The target is an isomerase from Streptomyces, or possibly one domain of it.

Target sequence: MSDITTTVTQYLALWNETDADKRAAGIAELFAPDAPYIDPLAAVEGHEGFGAVVAGAQEQFKGLSFELHGTVDTHHNLARFQWGLVTAPGTEPVAIGFDVLVTGDDGRIKGVYGFLDKVPGA

The site combines a helical stretch (Glu59 and Gln60), hydrophobic strand residues (Trp83, Leu85, Val94, Ala95 and Leu116) and several loops, which supply Leu41, Phe61 to Leu64, Thr87 and Val119 to Ala122.

The binder is a 70-residue minibinder that meets the target mainly through its first and third helices.

Starting binder sequence: MSRREEVVEENFEMLVKRLQKRGFTEEEARKFIDSFLKENGLEKEDILALGFMIPQFLRDADEELKRLNQ

Predicted complex (target, then binder):
């Protein structure tokens, strides 16, 4: 598990890392310097841009955590997976997202592209 | 009270405080949150995912403050 699936696991852990210094270090280790991150609410590039998105999400979703929803499907340097926003591990998600994650030749994240699959009220 | 219900109540109260810092009274803040949920077809539990709608929520809140201050 030193492949793109491991990268997805580490990527999701960043969303749950509340220590700002540990989070920044993890982002710098995991992401290429100019990697885009795009979802319905944000389109940013680079480590600081992504860090701000994560910090903002943690503020908006207090008491919630992100976890893998289902499995990670991969081929070559692409991964696709769903994640859930949950109040406790393994409980019914309040929202479900879908991400495509792209790695470069050095194994670092070269881009993340996200969609929302299930939102409240639908 | 379940964990989910606790998180819902905590998030509701955090939003009330956030609106009070913007200029709402407690009563006005609670009424605004309820109206926002209703207008968007949302239940109280859905406040947990309100972060996906924060820009809209805050824009609507600022519009309501203007109306209240007329």
């Amino acid at each position: 598990m030193s492949d793109i699936t491991t990268t997805v696991t580490q990527y999701l852990a960043l969303w749950n890392e509340t220590d700002a210094d540990k989070r920044a270090a993890g982002i710098a280790e995991l992401f290429a310097p100019d990697a885009p991150y795009i979802d319905p609410l944000a389109a940013v590039e680079g480590h600081e841009g992504f860090g701000a998105v994560v910090a903002g999400a943690q503020e908006q979703f207090k008491g919630l955590s992100f976890e893998l929803h289902g499995t990670v499907d991969t081929h070559h340097n692409l991964a696709r997976f769903q994640w859930g926003l949950v109040t406790a591990p393994g409980t019914e998600p309040v929202a479900i997202g879908f991400d495509v994650l792209v790695t470069g030749d050095d194994g670092r994240i070269k881009g993340v592209y996200g969609f929302l699959d299930k939102v409240p009220g639908a | 009270m379940s964990r989910r219900e606790e998180v819902v109540e905590e998030n509701f109260e955090m939003l009330v405080k956030r609106l009070q810092k913007r200029g709402f009274t407690e009563e006005e803040a609670r009424k605004f949150i309820d109206s926002f949920l209703k207008e968007n077809g949302l239940e109280k539990e859905d406040i947990l995912a309100l972060g996906f709608m924060i820009p809209q929520f805050l824009r609507d809140a600022d519009e309501e403050l203007k109306r209240l201050n007329q």

All structures and outcomes here are computed predictions, and none comes from an assay. Each mutant is made from and compared with the parent, meaning the leading design at that point. Mutations are always in the binder.

## Mutant 1: position 49

Q: Is the Ala49Thr mutant predicted to be a better binder than the parent?

A: No, it is predicted to be a far poorer one, and the parent stays. Ala49, in helix 3, rests against target Pro120. With the larger, branched threonine there, the binder has no reliable modelled placement, so no new contacts are available to explain the loss.

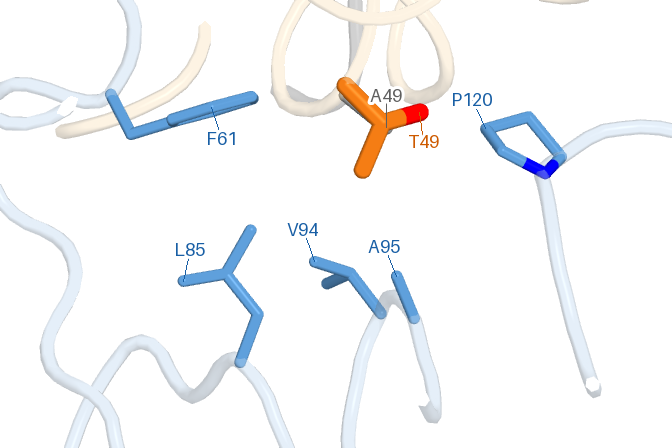
Ala49Thr is shown near target Val94, Ala95 and Pro120, with the old side chain gray, the new one orange and target residues blue. These views use one predicted model apiece and draw its polar contacts as dashes; the text counts only contacts that most of the models share.

## Mutant 2: positions 15 and 49

Q: How does Leu15Tyr/Ala49Thr affect the predicted favourability of binding?

A: It goes up, and this mutant becomes the parent. Leu15, in helix 1, has no lasting contact with the target, whereas Tyr15 hydrogen-bonds to both the backbone and side chain of target Gln60. Thr49 keeps the contact with target Pro120 and adds target Val94.

Since Ala49Thr alone fares badly, Leu15Tyr makes the difference in this background, probably because its hydroxyl anchors helix 1. Whether Thr49 helps once Tyr15 is present is untested.

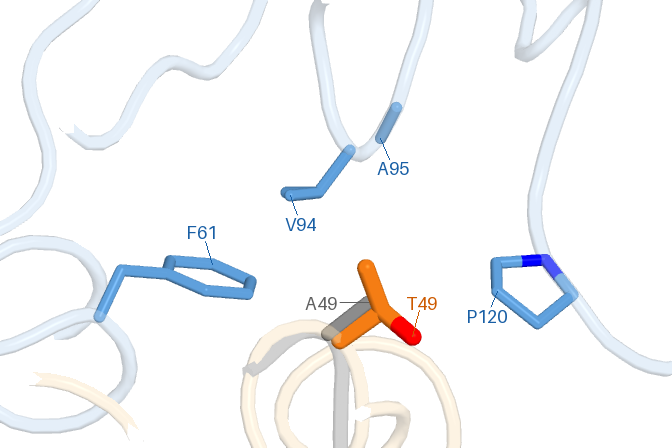
Ala49Thr is shown with target Phe61, Val94, Ala95 and Pro120.

## Mutant 3: position 7

Q: With Val7Leu, would you expect a stronger or a weaker binder?

A: Stronger, by prediction, and the mutation is carried forward. Leu7, in helix 1, meets the same target residues as valine: Gly63, Leu64 and Thr87. Elsewhere, binder Asn11 settles against target Lys62, while binder Leu48 loses touch with target Val94. Leucine reaches further and generally suits a helix better than valine, so a snugger fit is a plausible reason.

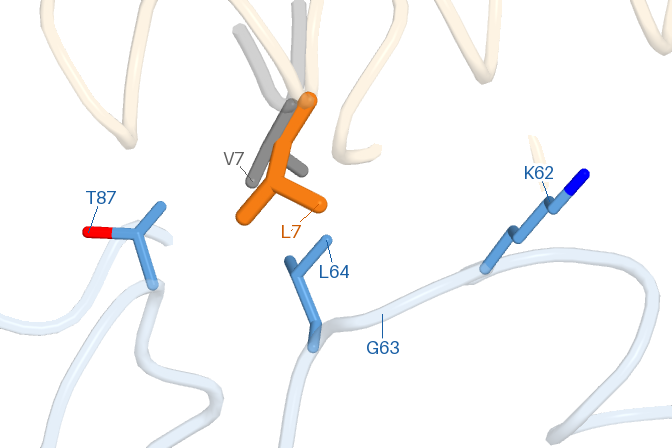
Val7Leu is shown with target Lys62, Gly63, Leu64 and Thr87.

## Mutant 4: position 46

Q: Could Asp46Phe boost the binder's predicted affinity?

A: No, predicted affinity falls sharply, and Asp46 stays. Both side chains lie against target Pro120 from helix 3, but in the mutant, binder Phe52 loses contact with target Val119. Aromatic rings often pair well with proline, yet this one may disturb how the helix sits. The small change in contacts does not fully explain so large a drop.

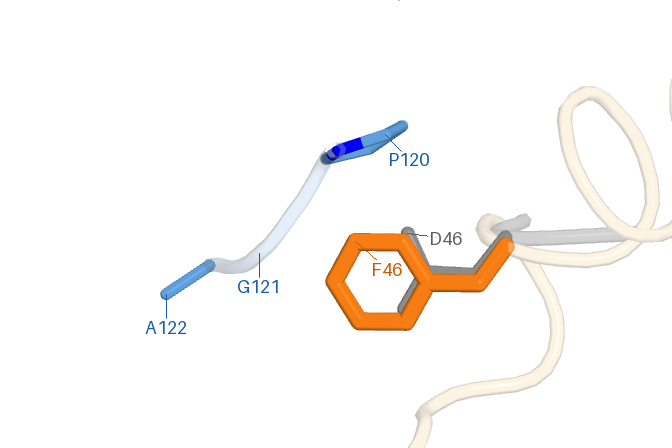
Asp46Phe is shown with target Pro120, Gly121 and Ala122.

## Mutant 5: position 48

Q: Does Leu48Pro give the target a stronger predicted partner?

A: No, a much weaker one is predicted, so the parent is kept. Leu48, in helix 3, makes a hydrophobic contact with target Leu64, and the mutant yields no dependable bound structure. Proline lacks leucine's reach and has no backbone NH for helical hydrogen bonding, so it may both remove the contact and distort the helix.

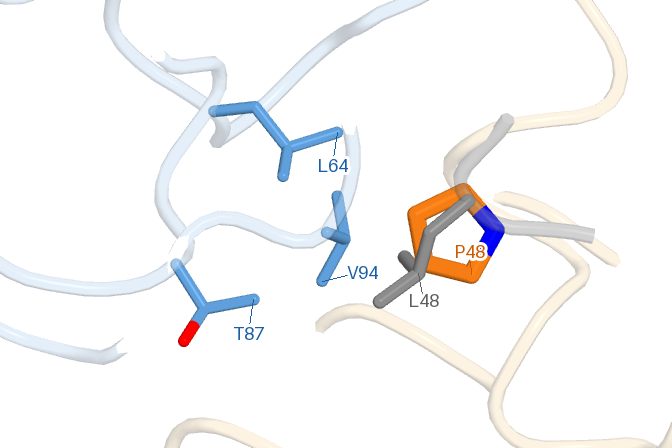
Leu48Pro is shown with target Leu64, Thr87 and Val94.

## Mutant 6: position 52

Q: Is the Phe52Thr mutant expected to bind better than the parent?

A: No, it is expected to bind far worse and is dropped. From helix 3, Phe52 nestles among target Phe61, Trp83, Leu85, Ala95, Leu116 and Val119. With threonine, the way the binder docks becomes uncertain. A small, polar side chain probably leaves this hydrophobic pocket largely empty.

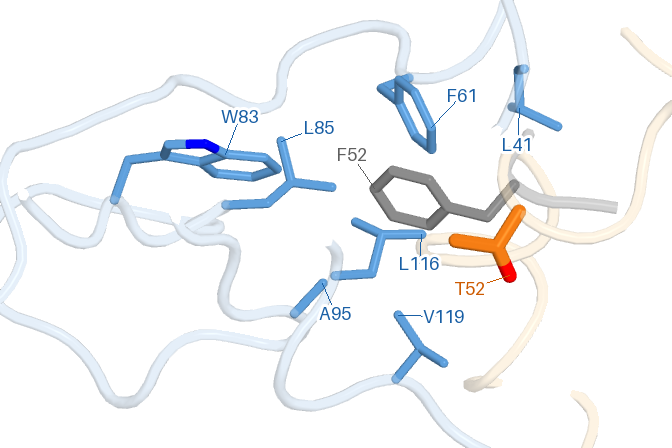
Phe52Thr is laid onto the parent's pose, among target Phe61, Trp83, Leu85, Leu116 and Val119.

## Mutant 7: positions 4, 7 and 48

Q: What does Arg4Ile/Leu7Gln/Leu48Asn do to the computed favourability of binding?

A: It drops steeply, and none of these mutations is kept. In the parent, Arg4 in helix 1 only grazes target Thr87 and Val94, while Leu7 and Leu48 both touch target Leu64. The mutant has no trustworthy placement. Swapping both leucines for polar amides likely spoils the hydrophobic cover over target Leu64, though no single mutation can be blamed.

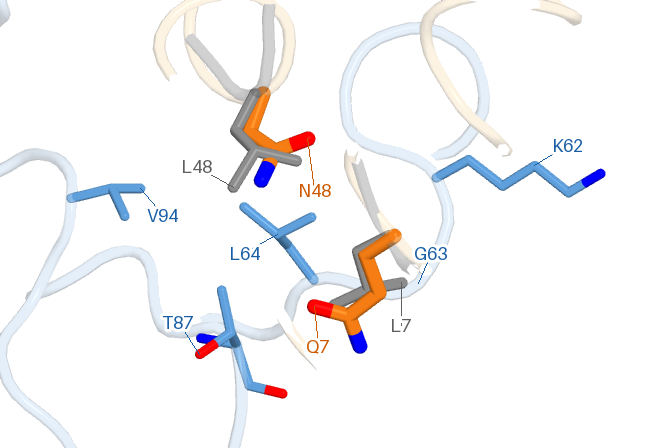
Leu7Gln and Leu48Asn are laid onto the parent's pose, near target Gly63, Leu64, Thr87 and Val94.

## Mutant 8: position 48

Q: Would you call the Leu48Thr mutant a stronger or a weaker predicted binder?

A: Much weaker in the prediction, so Leu48 remains. The leucine's contact with target Leu64 again gives way to an unresolved binding arrangement. Threonine, unlike proline, keeps its backbone NH, which suggests that losing leucine's length and hydrophobic shape matters, beyond any kink in the helix.

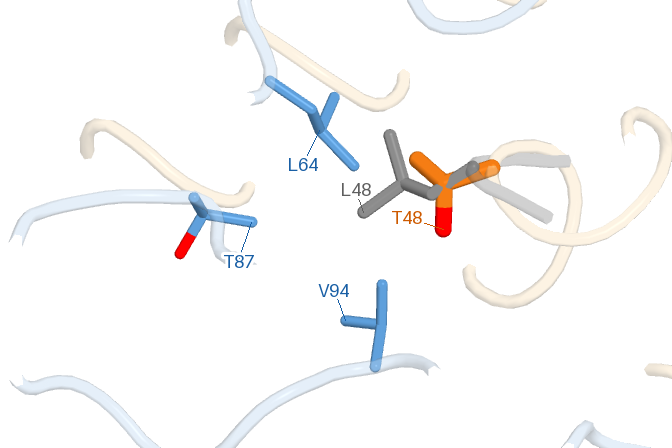
Leu48Thr is laid onto the parent's pose, beside target Leu64, Thr87 and Val94.

## Mutant 9: positions 8, 30 and 53

Q: Could Val8Ile/Arg30Lys/Met53Tyr raise the expected affinity?

A: Yes, the expected affinity rises, and all three mutations pass into the new parent. Position 8 in helix 1 and position 30 in helix 2 make no consistent target contact before or after. Neither does Met53 in helix 3, but Tyr53 hydrogen-bonds to the backbone of target Pro120. That bond is the most visible explanation, although this mutant alone cannot separate the three effects.

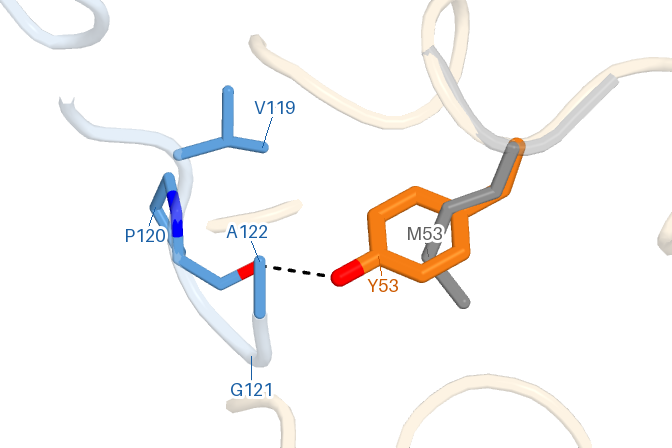
Met53Tyr is shown with target Val119, Pro120, Gly121 and Ala122.

## Mutant 10: positions 42 and 48

Q: Is Leu42Tyr/Leu48Pro predicted to give the target a stronger partner?

A: No, the predicted partner is far weaker, and the parent stands. Leu42, in a binder loop, leans on target Pro120, and Leu48 on target Leu64. The mutant cannot be placed with any certainty. Leu48Pro alone does similar harm in an earlier parent, so little can be learned here about Tyr42.

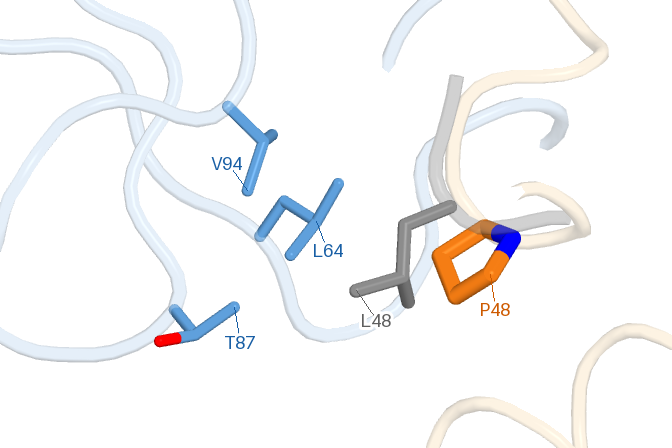
Leu48Pro is shown beside target Leu64, Thr87 and Val94.

## Mutant 11: positions 10, 11 and 15

Q: Does Glu10Arg/Asn11Phe/Tyr15Phe make a better predicted binder?

A: No, it makes a much poorer one in the prediction and is set aside. All three positions are in helix 1. Glu10 lies against target Lys62, whereas Arg10 only brushes target Lys62 and Gly63 and brings like charges together. Phe11 touches target Phe61, Lys62 and Leu64 but gives up Asn11's hydrogen bond to the Lys62 backbone. Phe15, lacking a hydroxyl, loses the bond to the backbone of target Gln60.

Binder Arg3 and Arg18 gain hydrogen bonds to target Thr87 and Gln60 respectively, and binder Tyr53 meets target Val119. However, binder Met14 leaves target Gln60, and binder Leu48 leaves target Leu64. The lost backbone bonds may matter most, but the mutations are not tested separately.

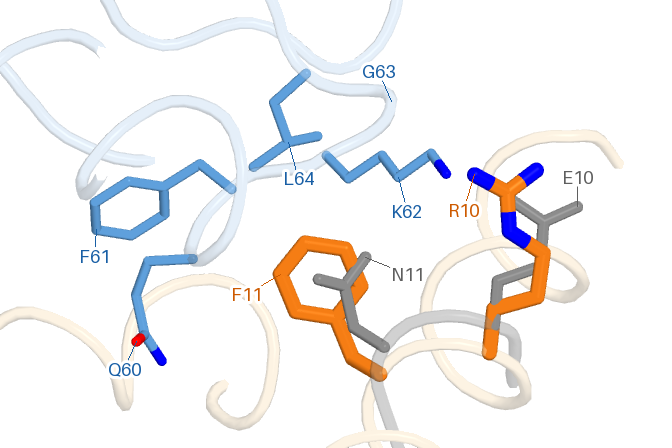
Asn11Phe and Glu10Arg are shown with target Gln60, Phe61, Lys62, Gly63 and Leu64.

## Mutant 12: positions 3, 4 and 54

Q: How does the modelled favourability of binding respond to Arg3Tyr/Arg4Tyr/Ile54Tyr?

A: It goes down a long way, leaving the parent unchanged. In helix 1, Tyr3 skims target Gly63 and Thr87 as Arg3 does, while Tyr4 turns a glancing contact with target Thr87 into a firmer one. In helix 3, Tyr54 meets target Gln60 just as Ile54 does.

Binder Arg18 gains hydrogen bonds to target Glu59 and Gln60, and binder Tyr53 gains one to the backbone of target Ala122. Meanwhile, binder Asn11 and Met14 lose their packing against target Lys62 and Gln60 respectively. Helix 1 may have shifted, but these mixed changes leave the size of the loss unexplained.

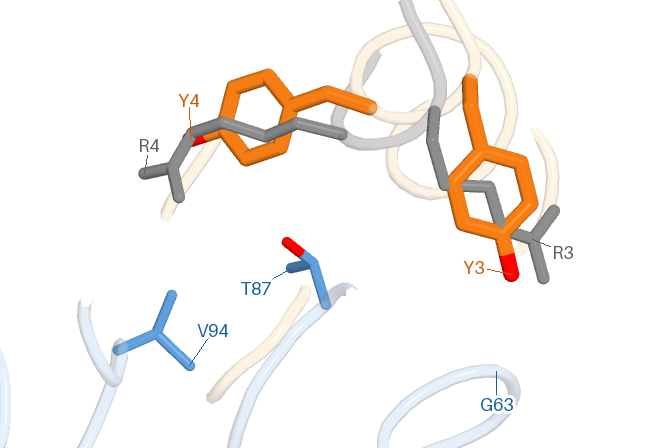
Arg3Tyr and Arg4Tyr are shown with target Gly63, Thr87 and Val94.

## Mutant 13: positions 10, 48 and 52

Q: Is the binder predicted to be stronger or weaker with Glu10Ile/Leu48Ile/Phe52Tyr?

A: It is predicted to be far weaker and is not kept. In the parent, Glu10 meets target Lys62, Leu48 meets target Leu64, and Phe52 occupies the hydrophobic pocket. No convincing complex emerges for the mutant. Ile10 removes a charge that complements lysine, Ile48 moves the branch point, and Tyr52 would bring a hydroxyl into nonpolar surroundings. Any of these could contribute.

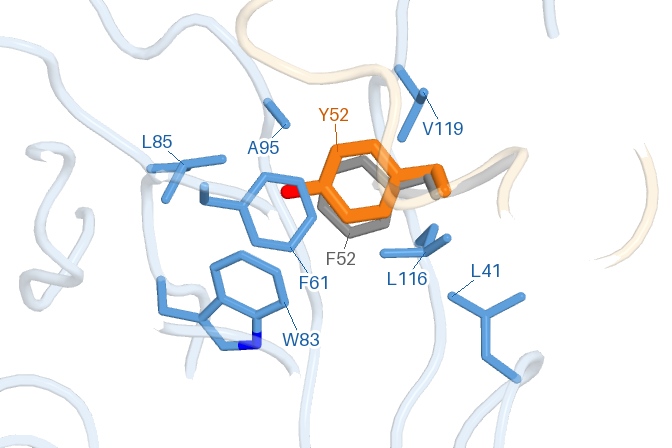
Phe52Tyr is laid onto the parent's pose, among target Phe61, Trp83, Leu85, Leu116 and Val119.

## Mutant 14: position 53

Q: Could Tyr53Asn improve the computed affinity?

A: No, the computed affinity falls, and Tyr53 is retained. Asn53 loses tyrosine's hydrogen bond to the backbone of target Pro120 and finds no stable replacement. Binder Leu42 also loses contact with that proline. Asparagine can form hydrogen bonds but is probably too short here. This single mutation supports a role for Tyr53 in the gain seen with mutant 9.

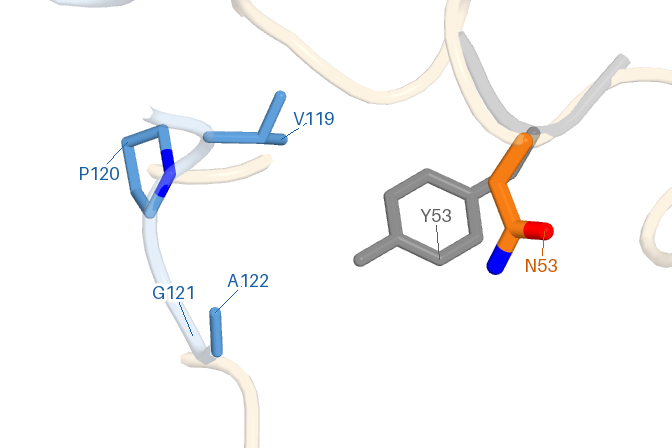
Tyr53Asn is shown with target Val119, Pro120, Gly121 and Ala122.

## Mutant 15: positions 52 and 53

Q: Would Phe52Leu/Tyr53Thr be expected to give the target a stronger partner?

A: No, a much weaker one is expected, and the parent is kept. Leu52 still reaches target Phe61, Leu116 and Val119, but no longer Trp83, Leu85 or Ala95. Thr53 loses the hydrogen bond to target Pro120 and makes no regular contact. A partly filled pocket and a missing bond probably both cost something, though their shares are unknown.

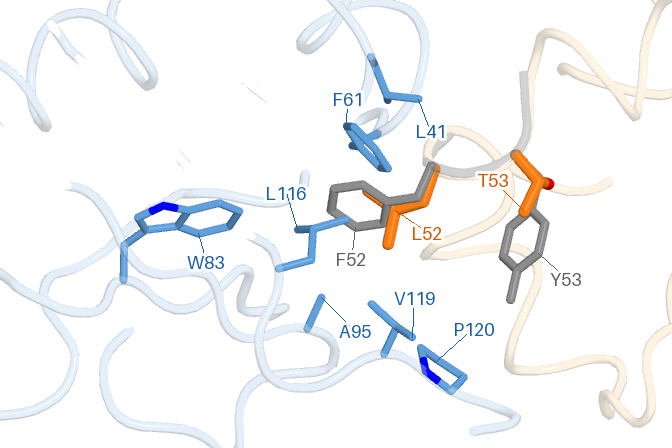
Phe52Leu and Tyr53Thr are shown with target Phe61, Trp83, Leu116, Val119 and Pro120.

## Mutant 16: position 52

Q: Is the Phe52Val mutant a better predicted binder than the parent?

A: No, it is far poorer by prediction, and Phe52 stays. Phenylalanine spans the target pocket from Phe61 to Val119, while the valine mutant finds no well-defined binding position. Valine is nonpolar yet fares badly, as threonine does, suggesting that the pocket needs size and shape as well as hydrophobicity.

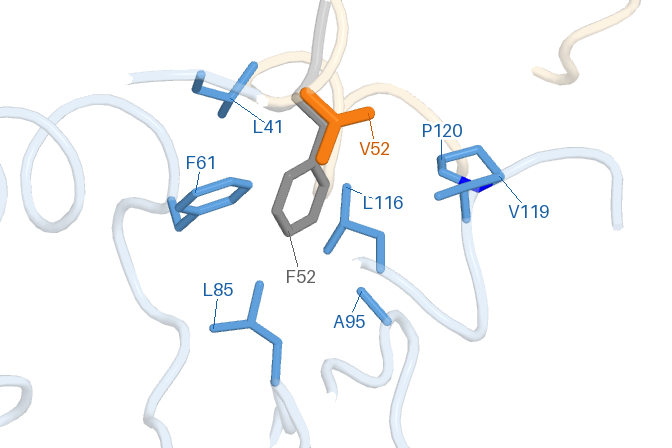
Phe52Val is shown with target Phe61, Leu85, Ala95, Leu116 and Val119.

## The resulting design

The best design overall is mutant 9, which differs from the start by Val7Leu/Val8Ile/Leu15Tyr/Arg30Lys/Ala49Thr/Met53Tyr. It is predicted to bind far better than the starting binder, and its interface is modelled with confidence.

Final binder sequence: MSRREELIEENFEMYVKRLQKRGFTEEEAKKFIDSFLKENGLEKEDILTLGFYIPQFLRDADEELKRLNQ

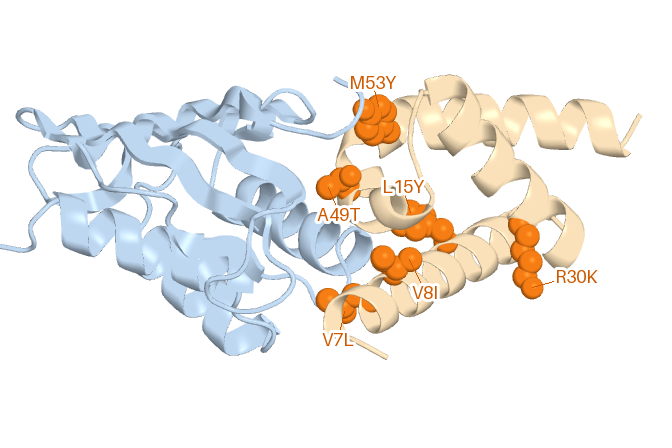
The whole final complex is shown with the target pale blue, the binder pale orange and the side chains that differ from the start as orange spheres.

## What this target wants

The predictions favor a hydrophobic centre: binder Phe52 filling the pocket lined by target Phe61, Trp83, Leu85, Ala95, Leu116 and Val119, with binder Leu7 and Leu48 covering target Leu64.

Around it, they favor long side chains that hydrogen-bond to the target backbone, namely binder Tyr15 to target Gln60 and binder Tyr53 to target Pro120. Binder Glu10 and Asn11 beside target Lys62 also seem worth keeping, though they are changed only in combinations. Thr49 is tolerated alongside Tyr15, and Ile8 and Lys30 have no demonstrated benefit of their own.

The predictions disfavor small side chains at binder position 52, proline or short polar residues at 48, short ones at 53, and phenylalanine at 46. Extra aromatic rings or hydrogen bonds are no guarantee of better predicted binding, especially when existing contacts are lost along the way.